Side-chain edits to a minibinder against a glutaredoxin domain-containing protein

The target was a glutaredoxin domain-containing protein with this sequence: MSNVIFGKVNCPFCDNAKTLLDQKGYEYEYIDVGANSGNLQEMVKKVSDAVGYVPRTVPQIFIDSEYVGGYTELVAKNLPSKVELDFNNDDLGDL

The starting binder was: SNFARRHFPREYARLRDAFYFLLDVLGGKNSPREIAEIFLSLVKDSPRKLMIAREVVEDFFNQ

Computed backbone of the complex, before any changes:
Amino acid sequence: MSNVIFGKVNCPFCDNAKTLLDQKGYEYEYIDVGANSGNLQEMVKKVSDAVGYVPRTVPQIFIDSEYVGGYTELVAKNLPSKVELDFNNDDLGDL
Amino acid sequence: SNFARRHFPREYARLRDAFYFLLDVLGGKNSPREIAEIFLSLVKDSPRKLMIAREVVEDFFNQ
């Protein structure tokens, strides 16, 4: 799986990242770094390998195996939607 | 000792924040000593980061 969100429970930005990928139709693995230290160490290694510093926050997000950063960076990446029938942009009007 | 904080203040602050993040995430499951060991293992391949991280840990246990 080339799309990964490292996150934890009680993390609104982690929830937002999941919602964003779900709404755009992306499959991803969600790794809970609070569940055990092995998951946290995996996140630290992967992020450190990408950017040379130890991460200090969650979420930490990889798309197509490329480090994106956190939720703000995921939003800025502006991923194309994989959902084929998106009528909302032009048809909703002022409901 | 405050050698790392004085000579590498930005990296000290970053590693201090990273250590406190690990304490927050792993607290309740691991003791602070266990978390410190994990923290040091994560930077063991960088002599500079390891030196700074040891000072961060030392400062934490001496507060």

All structures and binding outcomes here were predicted by computer, and none was measured.

1. The first trial changed binder Arg14 to Lys and Ala18 to Val, both in helix 2. Arg14 lay near the like charge of target Arg56, and Ala18 rested on target Val54. The variant's predicted affinity was lower than that of the starting design, which remained the running best. Both new side chains touched Arg56, while binder Asp17 lost its packing there and binder Leu42 left target Gln41. Crowding around Arg56 may have been responsible, but neither edit could be singled out.

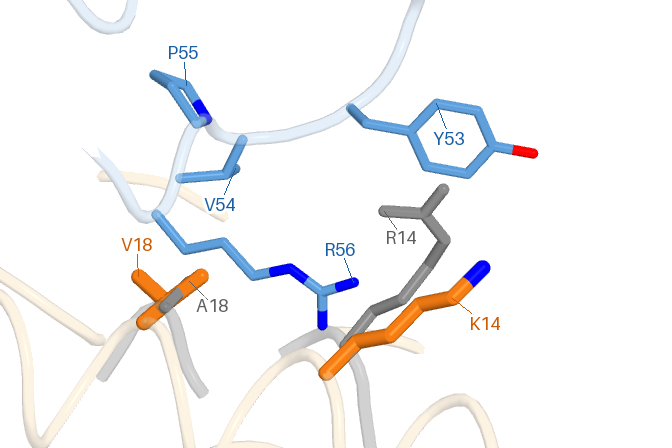
Arg14 to Lys and Ala18 to Val near target Val54 and Arg56, with old side chains gray, new ones orange and target residues blue. In every panel, a dashed line is a polar contact in that particular model; the description keeps to bonds found in a majority of the models.

2. Binder Leu26, in helix 2 against target Ser37 and Leu40, was changed to Arg. Compared with the running best, this produced looser predicted binding. Arg26 kept both contacts, reached target Asn36 and, along with binder Lys29, hydrogen-bonded to the backbone of target Gly34, while binder Leu42 lost target Gln41. The cost of holding a charge beside nonpolar Leu40 may have outweighed the added bonds.

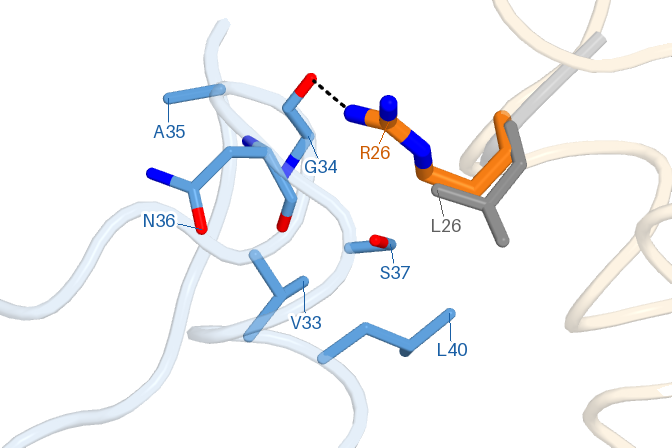
Leu26 to Arg beside target Gly34, Asn36, Ser37 and Leu40.

3. Binder Phe21 to Trp altered a helix 2 residue nestled among target Met43, Arg56, Thr57 and Val58. The edit greatly weakened predicted binding. No reliable bound arrangement emerged, so the new contacts were unknown. The larger indole ring probably did not fit the space that held the phenyl ring.

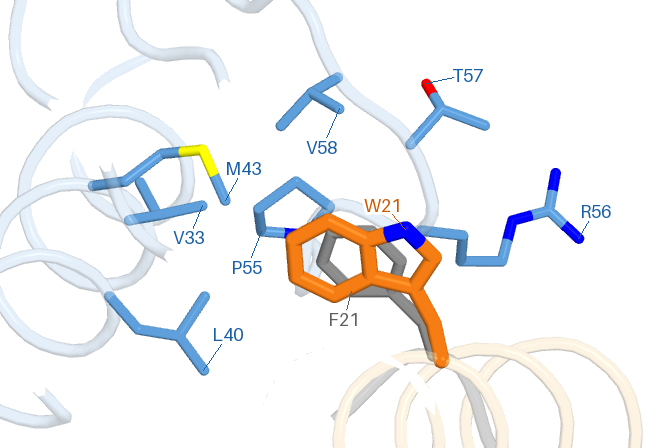
Phe21 to Trp, laid onto the earlier design's pose, among target Met43, Arg56, Thr57 and Val58.

4. Binder Ala18, the small helix 2 residue against target Val54, was changed to Glu. With this edit in place, the binder was predicted to fall far short of the running best. It could not be placed on the target with confidence. A long, charged side chain likely suited this close, nonpolar contact much less than a methyl group did.

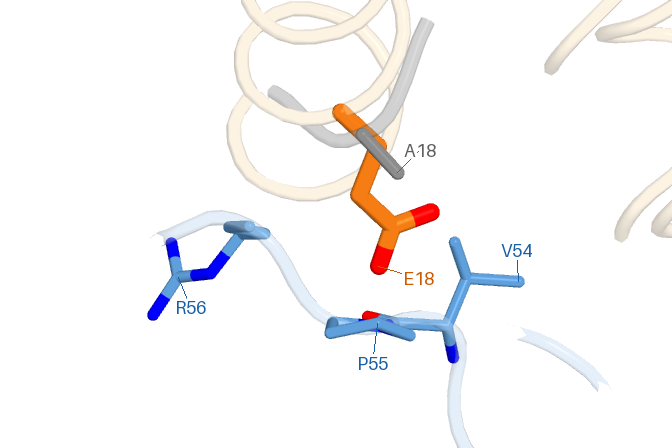
Ala18 to Glu near target Val54, Pro55 and Arg56.

5. Binder Asp17 to Asn replaced a helix 2 residue that lay against target Arg56 and formed a salt bridge with it. The variant's computed affinity was far lower than that of the running best. Asn17 still touched Arg56, but its neutral amide could not form the salt bridge. Giving up that attraction with nothing gained in exchange plausibly explained the drop.

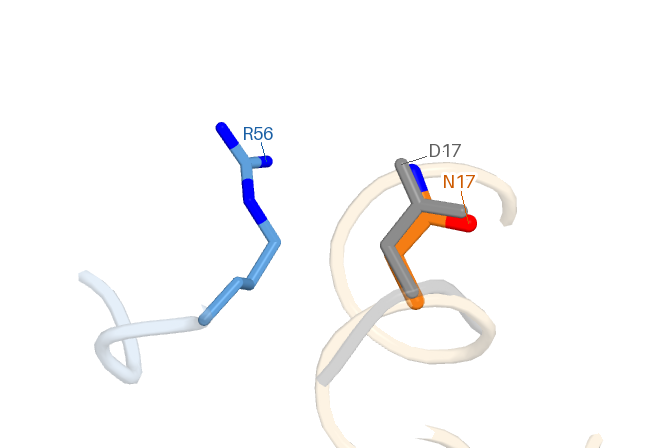
Asp17 to Asn beside target Arg56.

6. Binder Arg14, whose positive charge sat close to target Arg56, was changed to Ile. This produced looser modelled binding than the running best. Ile14 leaned on Arg56 and the like-charge pairing was gone, which might have been expected to help. The contacts did not explain the result.

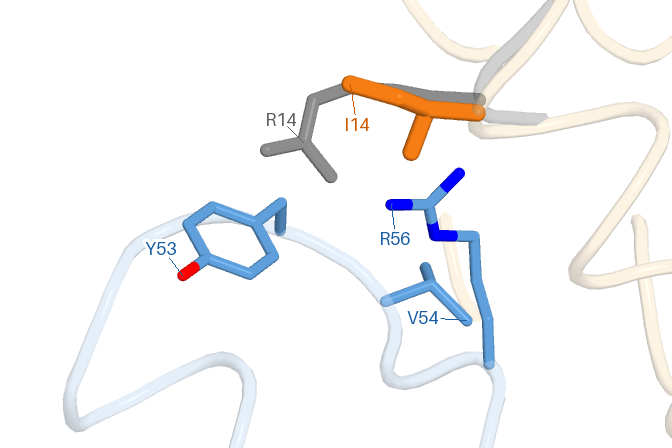
Arg14 to Ile near target Tyr53, Val54 and Arg56.

7. This trial combined binder Leu15 to Val and Val25 to Ala in helix 2. Leu15 only grazed target Val54, while Val25 sat against target Val33. Together the edits sharply weakened predicted binding, and no dependable complex was obtained. Both removed nonpolar bulk, which could have loosened the interface or the binder's own core, though their effects were not separated.

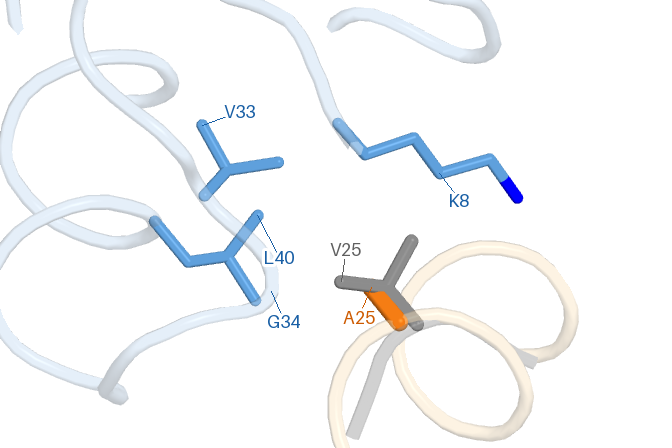
Val25 to Ala near target Lys8, Val33, Gly34 and Leu40.

8. Binder Ala18 to Gln in helix 2 was paired with Val43 to Tyr in helix 3. Ala18 pressed on target Val54, which Val43 scarcely reached. With both in place, the binder was predicted to underperform the running best by a wide margin. Both new residues contacted Val54, and Gln18 also met target Arg56, but binder Ile38 and Leu42 came away from target Gln41. The combined bulk may have levered helix 3 off the target.

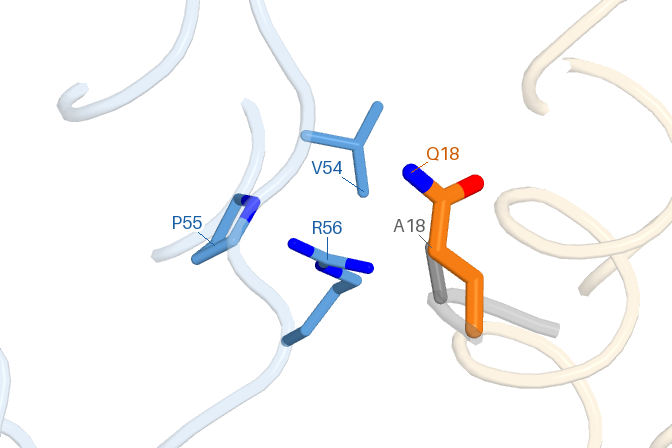
Ala18 to Gln near target Val54, Pro55 and Arg56.

9. Binder Leu26 to Glu came with Lys29 to Glu. Leu26 touched target Ser37 and Leu40, and Lys29, in the loop after helix 2, touched target Ala35. The variant's predicted affinity was far below that of the running best, and its position on the target was uncertain. Carboxylates would probably be poor partners for a leucine and nearby backbone carbonyls, although either edit could have dominated.

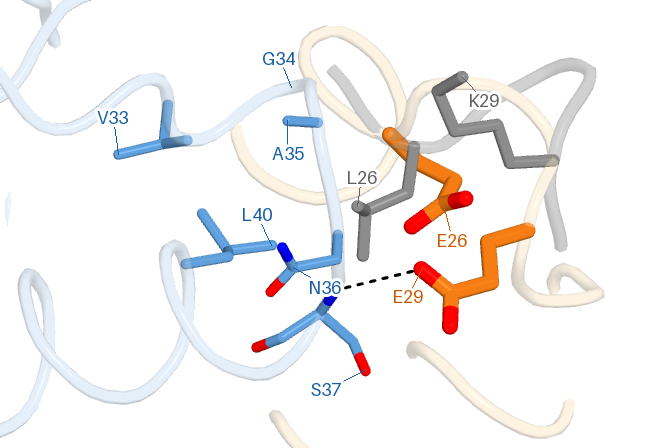
Leu26 to Glu and Lys29 to Glu near target Ala35, Ser37 and Leu40.

10. Binder Leu42, in helix 3 against target Gln41 and Val44, was changed to Val. The edit strengthened predicted binding, and this variant became the running best. Val42 kept the nonpolar contact with Val44 but no longer reached polar Gln41. The shorter side chain may have let the two helices settle together more comfortably.

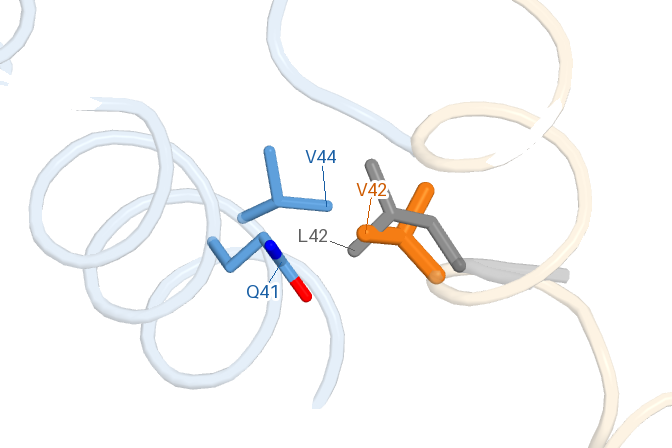
Leu42 to Val beside target Gln41 and Val44.

11. In the binder now carrying Val42, loop residue Lys29, which lay along target Gly34 and Ala35, was changed to Gln. Compared with the running best, this gave looser computed binding. Gln29 merely brushed Gly34. Lysine's reach, and perhaps its positive charge near backbone carbonyls, seemed better suited to this target loop.

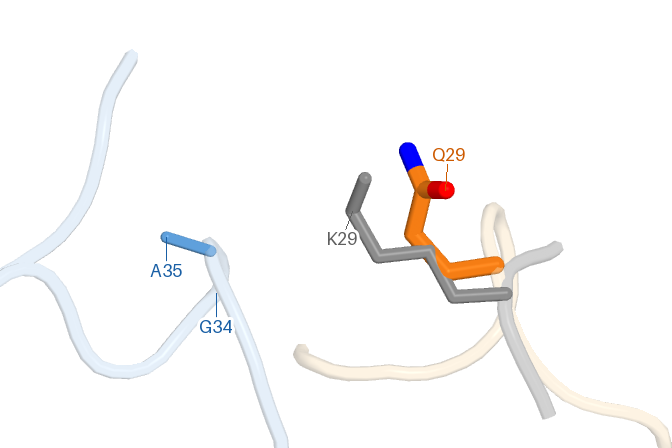
Lys29 to Gln beside target Gly34 and Ala35.

12. Binder Leu26 to Glu was combined with Lys49 to Arg. Leu26 contacted target Ser37 and Leu40, while Lys49, in helix 4, hydrogen-bonded to the backbone of target Gly52. With these edits in place, the binder was predicted to trail far behind the running best. No trustworthy bound structure resulted. Glu26 was the likelier cause, given trial 9, but neither trial isolated it.

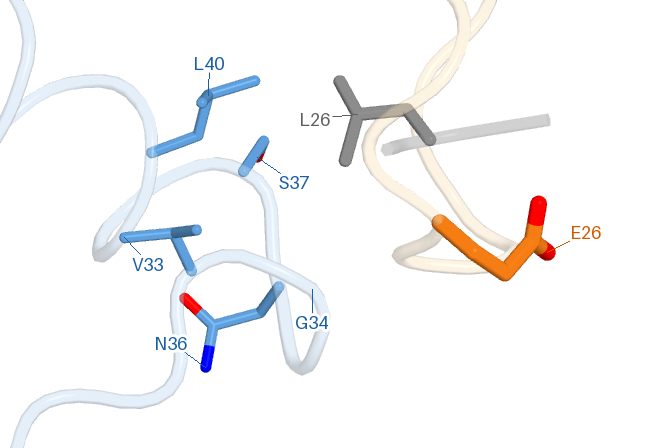
Leu26 to Glu near target Asn36, Ser37 and Leu40.

13. Binder Glu37 to Arg reversed a charge in helix 3, at a position with no consistent target contact. The variant's expected affinity was lower than that of the running best. Arg37 made no lasting contact either, although binder Lys29 switched from resting on target Ala35 to hydrogen-bonding with its backbone. That shift offered no clear explanation.

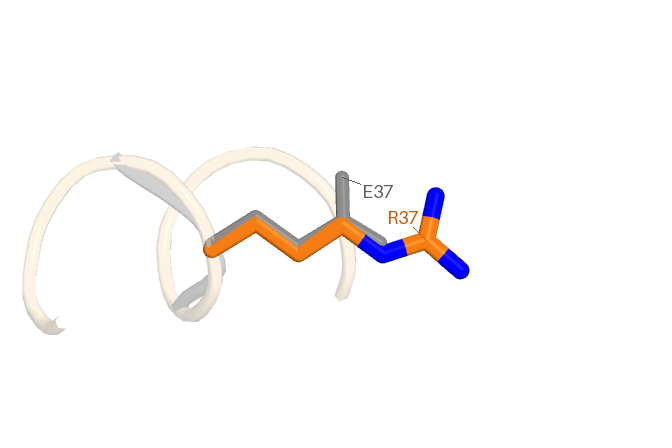
Glu37 to Arg, with no target residue close enough to be drawn.

14. Binder Ser46, a loop residue that did not steadily engage the target, was changed to Asp. This produced looser predicted binding than the running best. Asp46 likewise found no stable partner on the target, so the contacts left the loss unexplained.

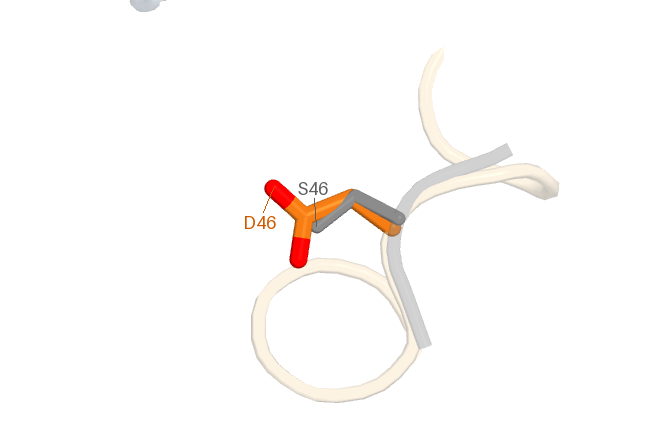
Ser46 to Asp, with no target residue near enough to show.

15. Binder Asp17 to Pro and Leu26 to Ile were made together in helix 2. Asp17 held the salt bridge to target Arg56, and Leu26 lay against target Ser37 and Leu40. The pair greatly strengthened predicted binding and joined Val42 in the running best. Pro17 only skimmed Arg56, while Ile26 contacted target Gly34, Asn36 and Leu40. Binder Leu22 gained target Val44, binder Asn30 hydrogen-bonded to target Ser37, and binder Lys29 traded its contact with target Ala35 for a hydrogen bond to the Gly34 backbone. Proline constrains the backbone and isoleucine branches close to it, so the pair may have reseated helix 2 enough to repay the lost salt bridge. Neither edit could be credited alone.

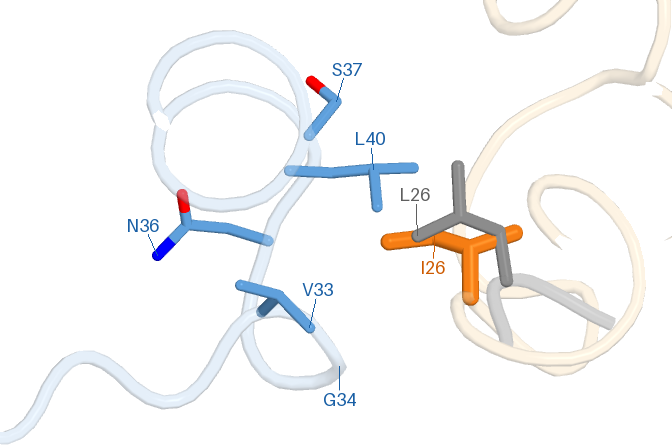
Leu26 to Ile among target Gly34, Asn36, Ser37 and Leu40.

16. Binder Leu22, in helix 2 against target Leu40 and Val44, was changed to Phe. With this edit in place, the binder was predicted to outbind the running best, and the edit was kept. Phe22 retained both contacts and added target Val54. Binder Arg14 gained target Tyr53, binder Leu15 settled on Val54, and binder Ile26 moved from target Asn36 to Ser37. Meanwhile, binder Phe21 lost a contact with target Pro55, and binder Lys29 its hydrogen bond to target Gly34. The larger ring probably filled the nonpolar patch more completely.

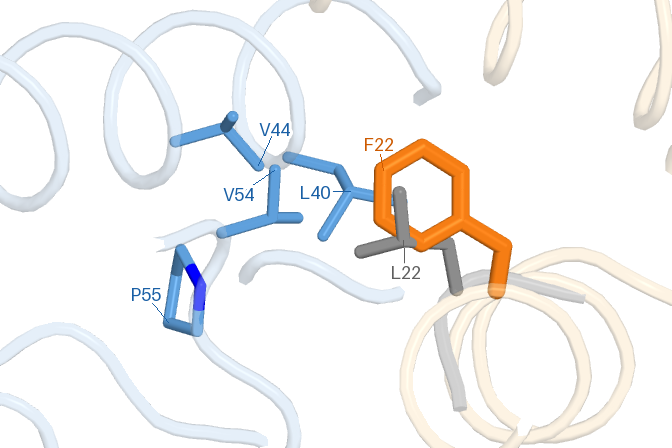
Leu22 to Phe among target Leu40, Val44, Val54 and Pro55.

The overall best design came from trial 16 and carried Asp17 to Pro, Leu22 to Phe, Leu26 to Ile and Leu42 to Val. Its interface was modelled with confidence, and its predicted binding was far stronger than at the start.

Its sequence was: SNFARRHFPREYARLRPAFYFFLDVIGGKNSPREIAEIFLSVVKDSPRKLMIAREVVEDFFNQ

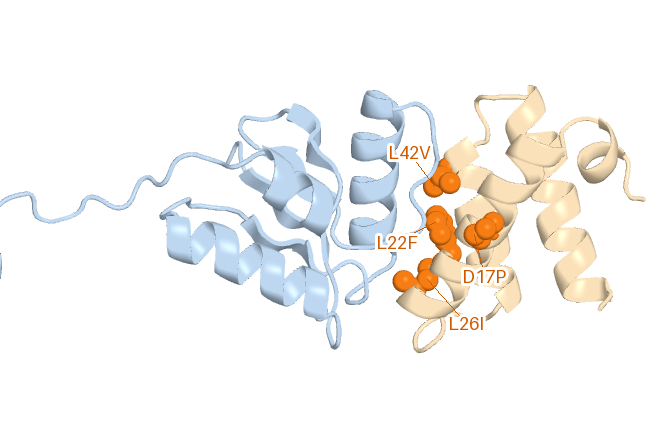
The whole final complex, with the target pale blue, the binder pale orange and side chains that differ from the start as orange spheres.

The predictions favored a mostly nonpolar face on binder helix 2, centered on two phenyl rings. Phe21 sat among target Met43, Arg56, Thr57 and Val58, and Phe22 spanned target Leu40, Val44 and Val54. Around them, the favored binder residues were aliphatic: Leu15 and a small Ala18 on target Val54, Val25 on target Val33, and Ile26 on target Ser37 and Leu40. Helix 3 added Ile38 against target Gln41 and a compact Val42 against target Val44.

At the edges, the predictions favored long, basic binder residues, with Arg14 on target Tyr53, and Lys29 and Lys49 hydrogen-bonding to the target backbone at Ala35 and Gly52 respectively. Beside target Arg56, Asp was preferred to Asn at binder position 17, while Pro was favored in combination with Ile26. The predictions argued against Trp at binder position 21, larger residues at 18, charge at 26 and trimming 15 and 25 together, though several of those lessons rested on paired edits. They also disfavored Ile at 14, Gln at 29 and the charge changes tried at 37 and 46, away from the interface.